Q: What are the starting sequences?

A: The target is a bacterial RelE-family toxin from a toxin-antitoxin system: MPRLEFSDRFADDLSRVTSCKVEANIYAALDNVEAFGEFGSRLIPDSILRVFGEGVRKMVVSPFGLIYTYYPEKDLVAIEALIGWRTAR

The binder is a nanobody, numbered sequentially along its chain: EVQLVESGGGVVQPGGSLRLSCVASRIISGIGIMAWYRQTPGNQRDWLATISSGGNTNYADSVKGRFTVSRDNAKNTVYLQMNSLRPEDTALYYCRDELRKYWGQGTLVTVSS

Here is the predicted structure of the unmutated complex.
Amino acid sequence: MPRLEFSDRFADDLSRVTSCKVEANIYAALDNVEAFGEFGSRLIPDSILRVFGEGVRKMVVSPFGLIYTYYPEKDLVAIEALIGWRTAR
Amino acid sequence: EVQLVESGGGVVQPGGSLRLSCVASRIISGIGIMAWYRQTPGNQRDWLATISSGGNTNYADSVKGRFTVSRDNAKNTVYLQMNSLRPEDTALYYCRDELRKYWGQGTLVTVSS
């Protein structure tokens, strides 16, 4: 299973989550990215691609999208951001 | 903000064992992904082990087979069981909340005859 690395942006995004239930769902989504991250959605809005690059993937964690990049040659997943649907215009 | 407090460090002879604890406070839903690091004087902190919220673990090659990371979510605590300790394991040991990038204060482990 790949190693996960977390951006400063993600840490900041996570700090603004105040719901215990949403936070627990984010933890579960990170477990899913670790296990299944190469199958995450590549249907990414252009506004997100401009910021994070064309290699990013998304996993839904309602009401957010978890944005990450998978580096198979490094056996690494970079967790980039936690984006609400209205933030990613 | 999360606070992390390590304990269980001490002096032990080569071949001995220690169990370190890291207790997290000021958390709303529990601990997420947690890791152990260690640091010797003049060097960067070295990653040792990571445990995910689901209990999946990864280890650095230098400790694989000797160290075991575990968690008790009811107590918001992560443990590092260190077996077959060697003098080169002497270091200041830190836990880290990998999601929020918070460090504990460290606990000292000395392995000496």

Q: Where do they meet?

A: The binder's three CDR loops cover a largely helical face of the target, with hydrophobic F6, F10, L14, Y27 and L30 flanked by acidic D8, E23 and D31. All structures and outcomes here are computed, not measured.

Q: Binder S29 and G30 in CDR1 hydrogen-bond to target E23 and Y27, and S53 in CDR2 to target D31. What happens to affinity with S29G, G30I and S53R?

A: Predicted affinity falls, and no reliable pose emerges. Losing the serine hydroxyls or crowding the glycine's place could be responsible.

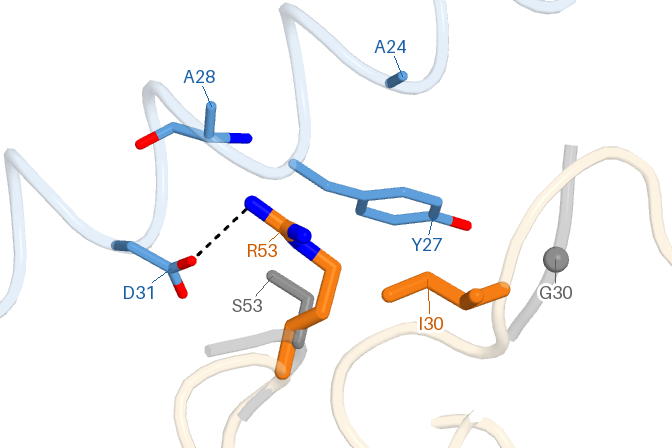
Binder S53R and G30I near target Y27 and D31, with old side chains gray, new ones orange and target residues blue. In every panel, a dashed line is a polar contact in that particular model; the text goes by what most predictions agree on, which may be fewer bonds.

Q: Binder I28 rests against target T18, C20 and E23, and N56 against target M1. Is the I28R, N56H mutant stronger or weaker?

A: Stronger, as predicted, and both swaps carry forward. R28 touches target C20 and H56 stays on M1, while binder S29 loses its backbone bond to E23. These contacts don't explain the gain.

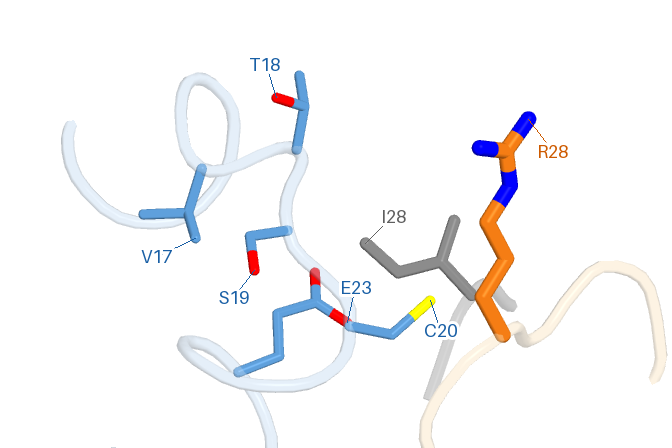
Binder I28R beside target T18, C20 and E23.

Q: What do R28I and H56I do at those same contacts with target C20 and M1?

A: They sharply reduce predicted affinity, leaving the pose uncertain. Only I56 separates this mutant from the start, which suggests that position prefers a polar side chain.

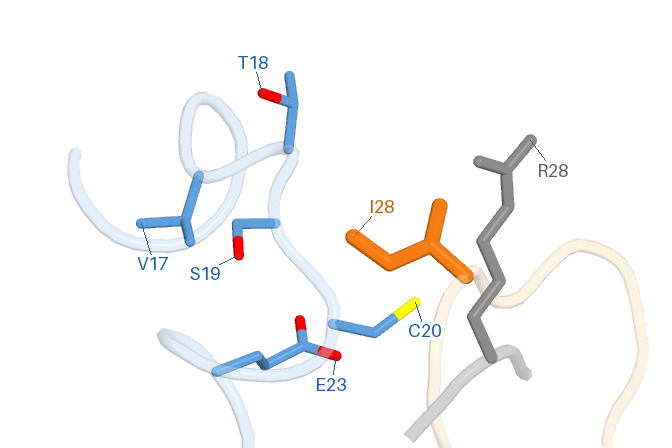
Binder R28I beside target T18, C20 and E23.

Q: Binder S29 bonds to target E23, G54's backbone bonds to D31, and L99 in CDR3 lies among the target's hydrophobic residues. Are S29W, G54R and L99V an upgrade or a downgrade?

A: A sideways move in the predictions, so none is kept. W29 spreads over target T18, S19, C20 and E23, and R54 forms a salt bridge with D31. But the shorter V99 misses target L30, and several hydrogen bonds disappear, so gains and losses may cancel.

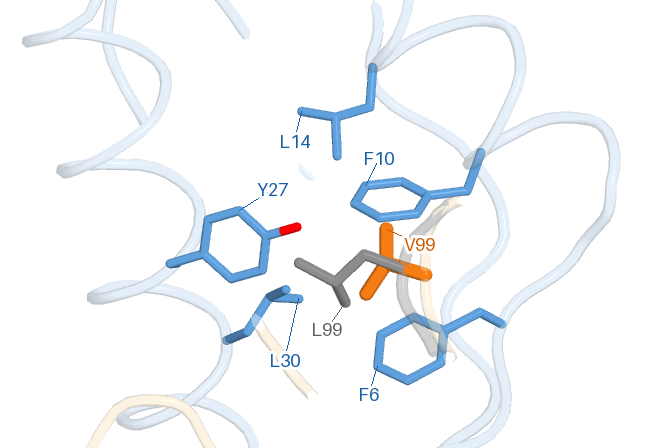
Binder L99V among target F6, F10, L14, Y27 and L30.

Q: Binder N58 grazes target E34, while R100 touches L14, forms a salt bridge with E23 and hydrogen-bonds to Y27. Is the N58V, R100L mutant tighter or looser?

A: Looser, as modelled. V58 makes only glancing contacts. L100 touches target L14 and S15 but cannot replace arginine's polar bonds, a likely cost.

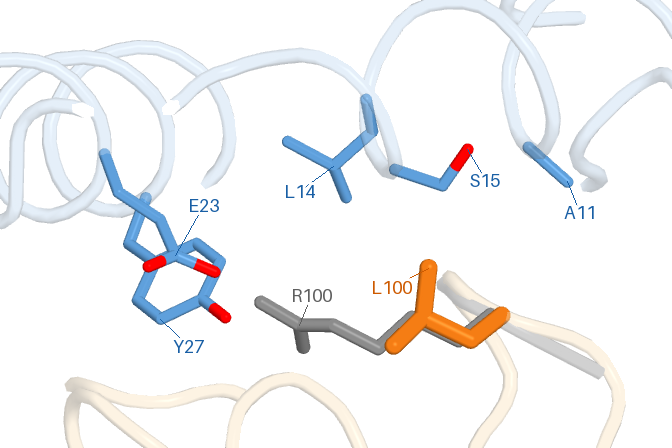
Binder R100L near target L14, S15, E23 and Y27.

Q: Gain or loss from pairing R100L with S29P, which replaces the binder serine bonded to target E23?

A: A predicted loss. P29 touches only target C20, and L100 again lies on L14 and S15. Both positions give up their bonds to E23, which probably matters.

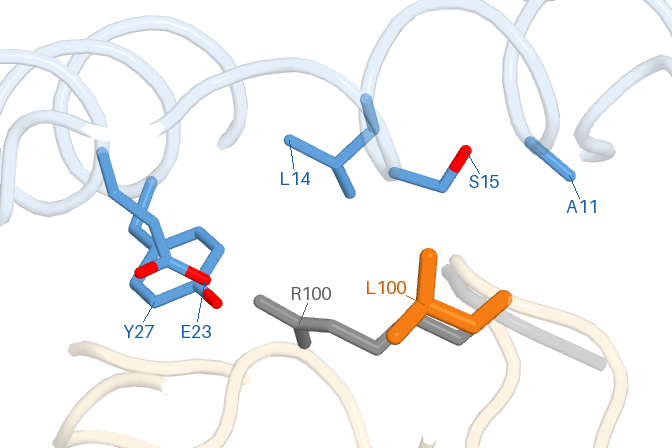
Binder R100L, from the mutant with S29P, near target L14 and E23.

Q: Binder I31 only brushes target Y27, and S53 bonds to D31. What happens with I31K and S53M?

A: Predicted affinity falls steeply, with no dependable pose. Methionine lacks serine's hydroxyl, and I31 might support the loop despite its scant target contact.

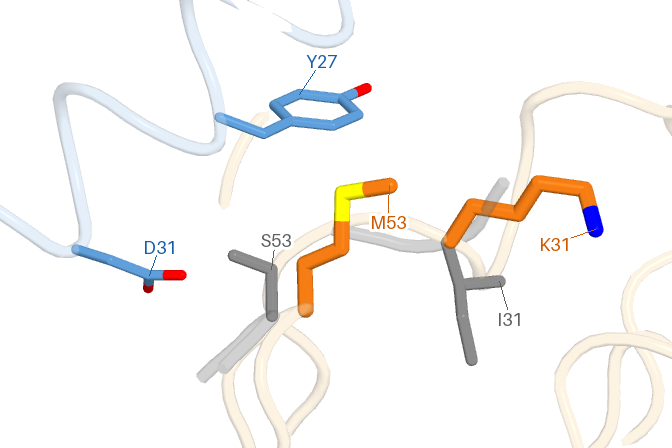
Binder S53M and I31K near target Y27 and D31.

Q: Binder S29 and R100 both engage target E23, and S52 sits at the fringe of D31 and E34. Stronger or weaker with S29N, S52A and R100F?

A: Much weaker in the predictions, and the placement is unresolved. Phenylalanine cannot form the salt bridge, though the other swaps may contribute.

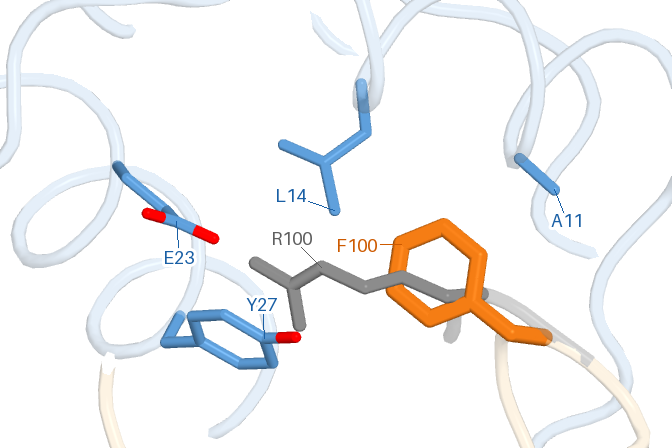
Binder R100F near target L14, E23 and Y27.

Q: Binder R28, G54 and H56 meet target C20, D31 and M1, respectively. What do R28N, G54R and H56N do?

A: They reduce computed affinity and give no trustworthy pose. Both earlier, retained swaps are gone, which may matter more than R54, already present in a neutral mutant.

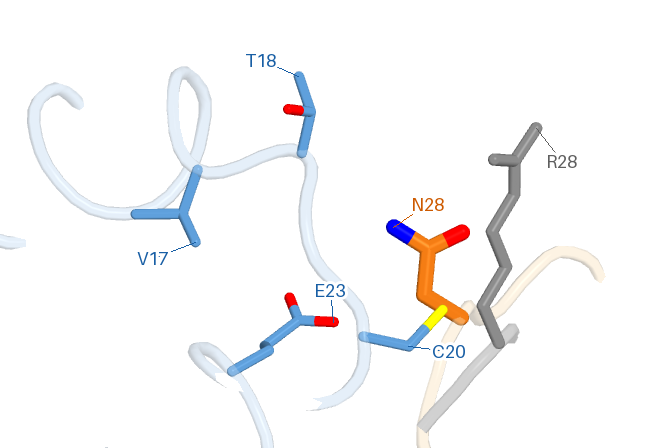
Binder R28N beside target T18, C20 and E23.

Q: Upgrade or downgrade from S52F, at the edge of target D31 and E34, with R100L, at the contact with E23 and Y27?

A: A large predicted downgrade, without a credible pose. The other R100L mutants still dock, so the bulky F52 may add to the damage.

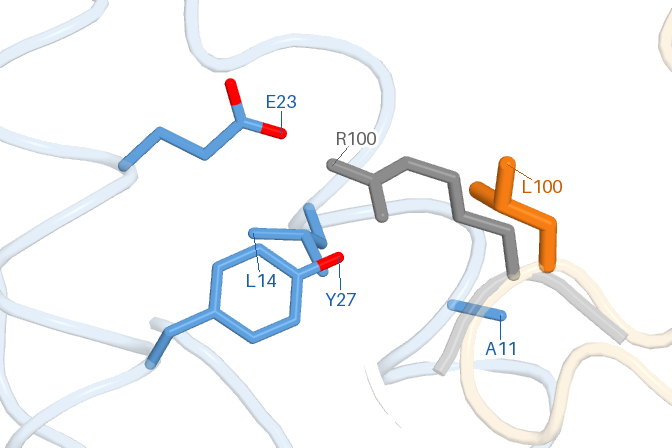
Binder R100L near target A11, L14, E23 and Y27.

Q: Back to binder I31, skimming target Y27, and S53, bonded to D31. Tighter or looser with I31F and S53D?

A: Far looser, as modelled, and the binder finds no clear position. Aspartate beside target D31 plausibly brings charge repulsion, but F31's effect cannot be separated.

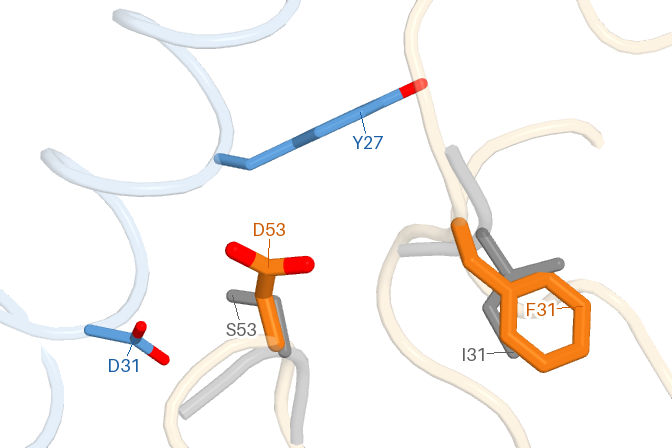
Binder S53D and I31F near target Y27 and D31.

Q: Binder G32 grazes target Y27, S53 bonds to D31, and K101 holds F6's backbone and pairs with D8. Gain or loss from G32L, S53A and K101D?

A: A large predicted loss, with the pose in doubt. A53 lacks the hydroxyl, L32 adds bulk, and D101 may repel target D8.

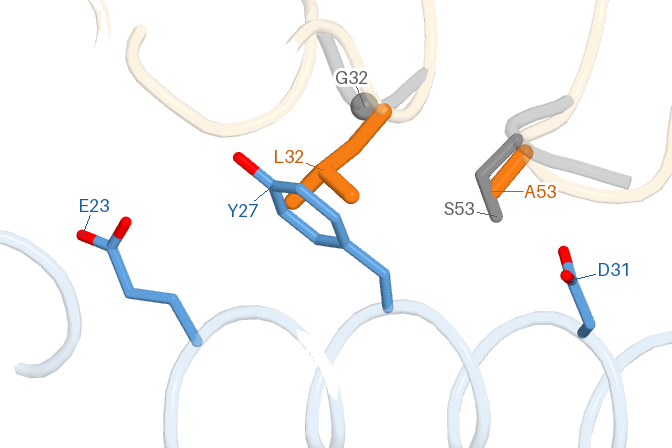
Binder S53A and G32L, laid onto the earlier design's pose, near target E23, Y27 and D31.

Q: Binder I33 touches target F6, S53 bonds to D31, and N58 is just within reach of E34. What happens with I33T, S53R and N58R?

A: Predicted affinity rises greatly, making this the best design so far. T33 keeps target F6, R53 lies against Y27 and forms a salt bridge with D31, and R58 reaches R3. Binder S52 also gains a bond to target E34. Positive charge probably suits this acidic patch, but S53R also appears in the weaker first mutant, so its companions seem to matter.

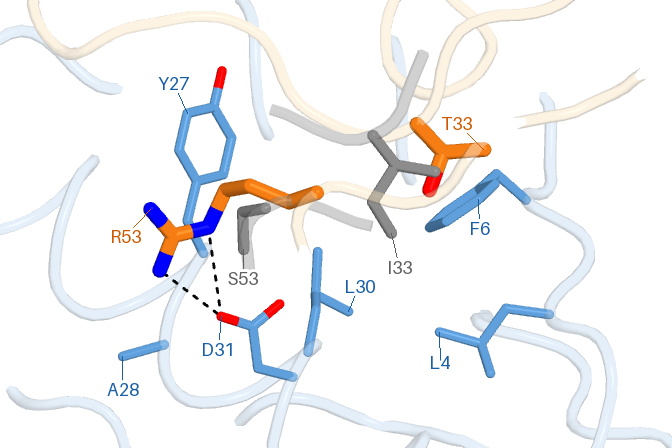
Binder S53R and I33T near target F6, Y27, L30 and D31.

Q: Binder G30's backbone bonds to target Y27, R53 pairs with D31, and G54 now hardly touches D31. Stronger or weaker with G30D, R53K and G54S?

A: Weaker, by prediction. D30 keeps the backbone bond and S54 bonds to target D31, but K53 retains only the Y27 contact. Binder S29 and S52 each lose a hydrogen bond too, which may outweigh the new one.

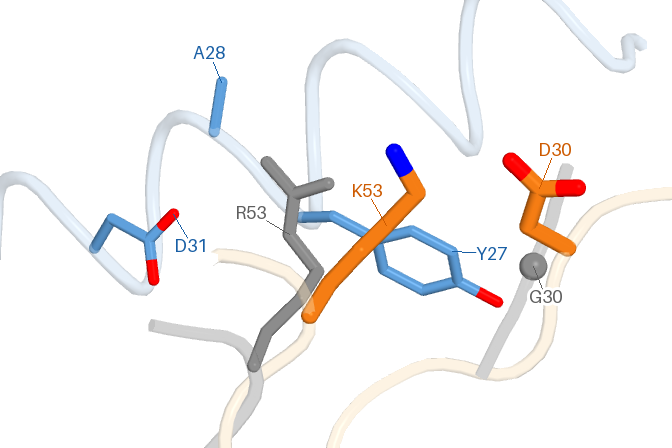
Binder R53K and G30D near target Y27, A28 and D31.

Q: In the best design so far, R28 bonds to target V17's backbone, touches T18 and C20, and pairs with E23. S29 bonds twice to E23, and L99 fills the hydrophobic patch. What do R28N, S29T and L99F do?

A: They reduce modelled affinity. N28 reaches only target C20, T29 keeps one bond to E23, and F99 misses F10. Shortening the arginine or fitting a rigid ring in leucine's place could account for it.

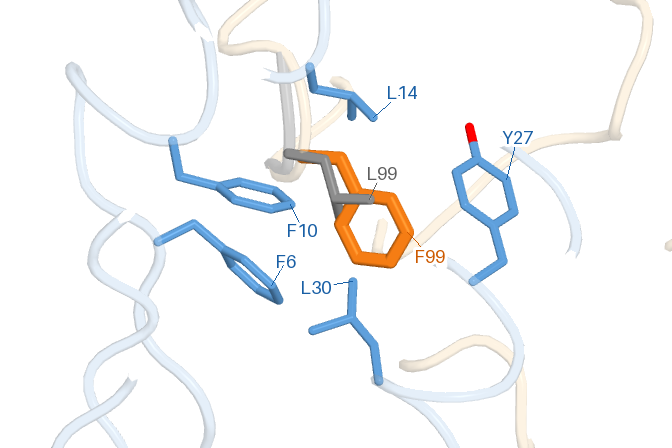
Binder L99F among target F6, F10, L14, Y27 and L30.

Q: Binder R28 and R53 form salt bridges with target E23 and D31. Are R28L and R53F an upgrade or a downgrade?

A: A predicted upgrade, and both are kept. L28 nestles against target T18, S19, C20 and E23, and F53 rests on Y27. Both salt bridges go, but binder S52 switches its bond from target E34 to D31, and G54's backbone bonds to D31 again. Hydrophobic packing appears to compensate, with neighbors satisfying the acids.

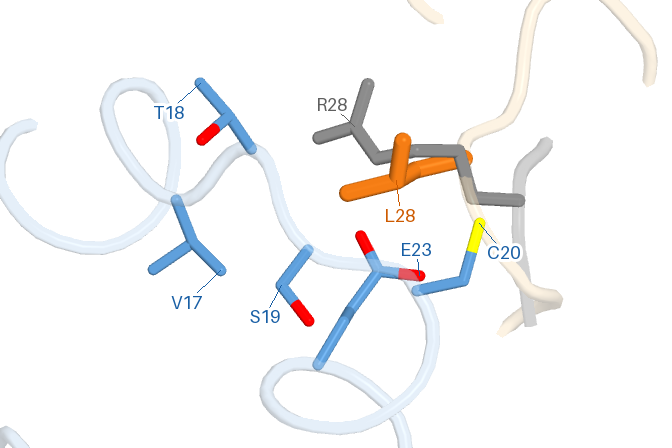
Binder R28L beside target T18, S19, C20 and E23.

Q: Which design is best overall?

A: This last one, carrying I28L, I33T, S53F, N56H and N58R. It has a confidently modelled interface and is predicted to bind far better than the start: EVQLVESGGGVVQPGGSLRLSCVASRILSGIGTMAWYRQTPGNQRDWLATISFGGHTRYADSVKGRFTVSRDNAKNTVYLQMNSLRPEDTALYYCRDELRKYWGQGTLVTVSS

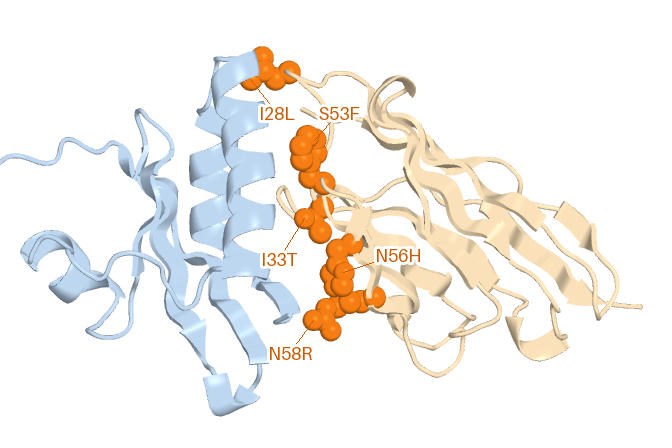
The whole final complex, with the target pale blue, the binder pale orange and side chains that differ from the start as orange spheres.

Q: What does this target want from a binder?

A: The predictions favor leucine at binder 99, spanning target F6, F10, L14, Y27 and L30, with R100 and K101 pairing with target E23 and D8. They favor small residues at binder 29, 30, 52 and 54, hydrogen-bonding to target E23, Y27 and D31. Binder 28 and 53 take arginine or, better in combination, leucine by target C20 and phenylalanine on Y27. Binder T33 covers target F6, while polar H56 and R58 meet the target's N-terminus.

Because the swaps come in groups, most warnings are tentative. The predictions argue against hydrophobic replacements for binder R100, isoleucine at 56, added bulk at 30 to 32 or 52, and acidic side chains facing target D8 or D31.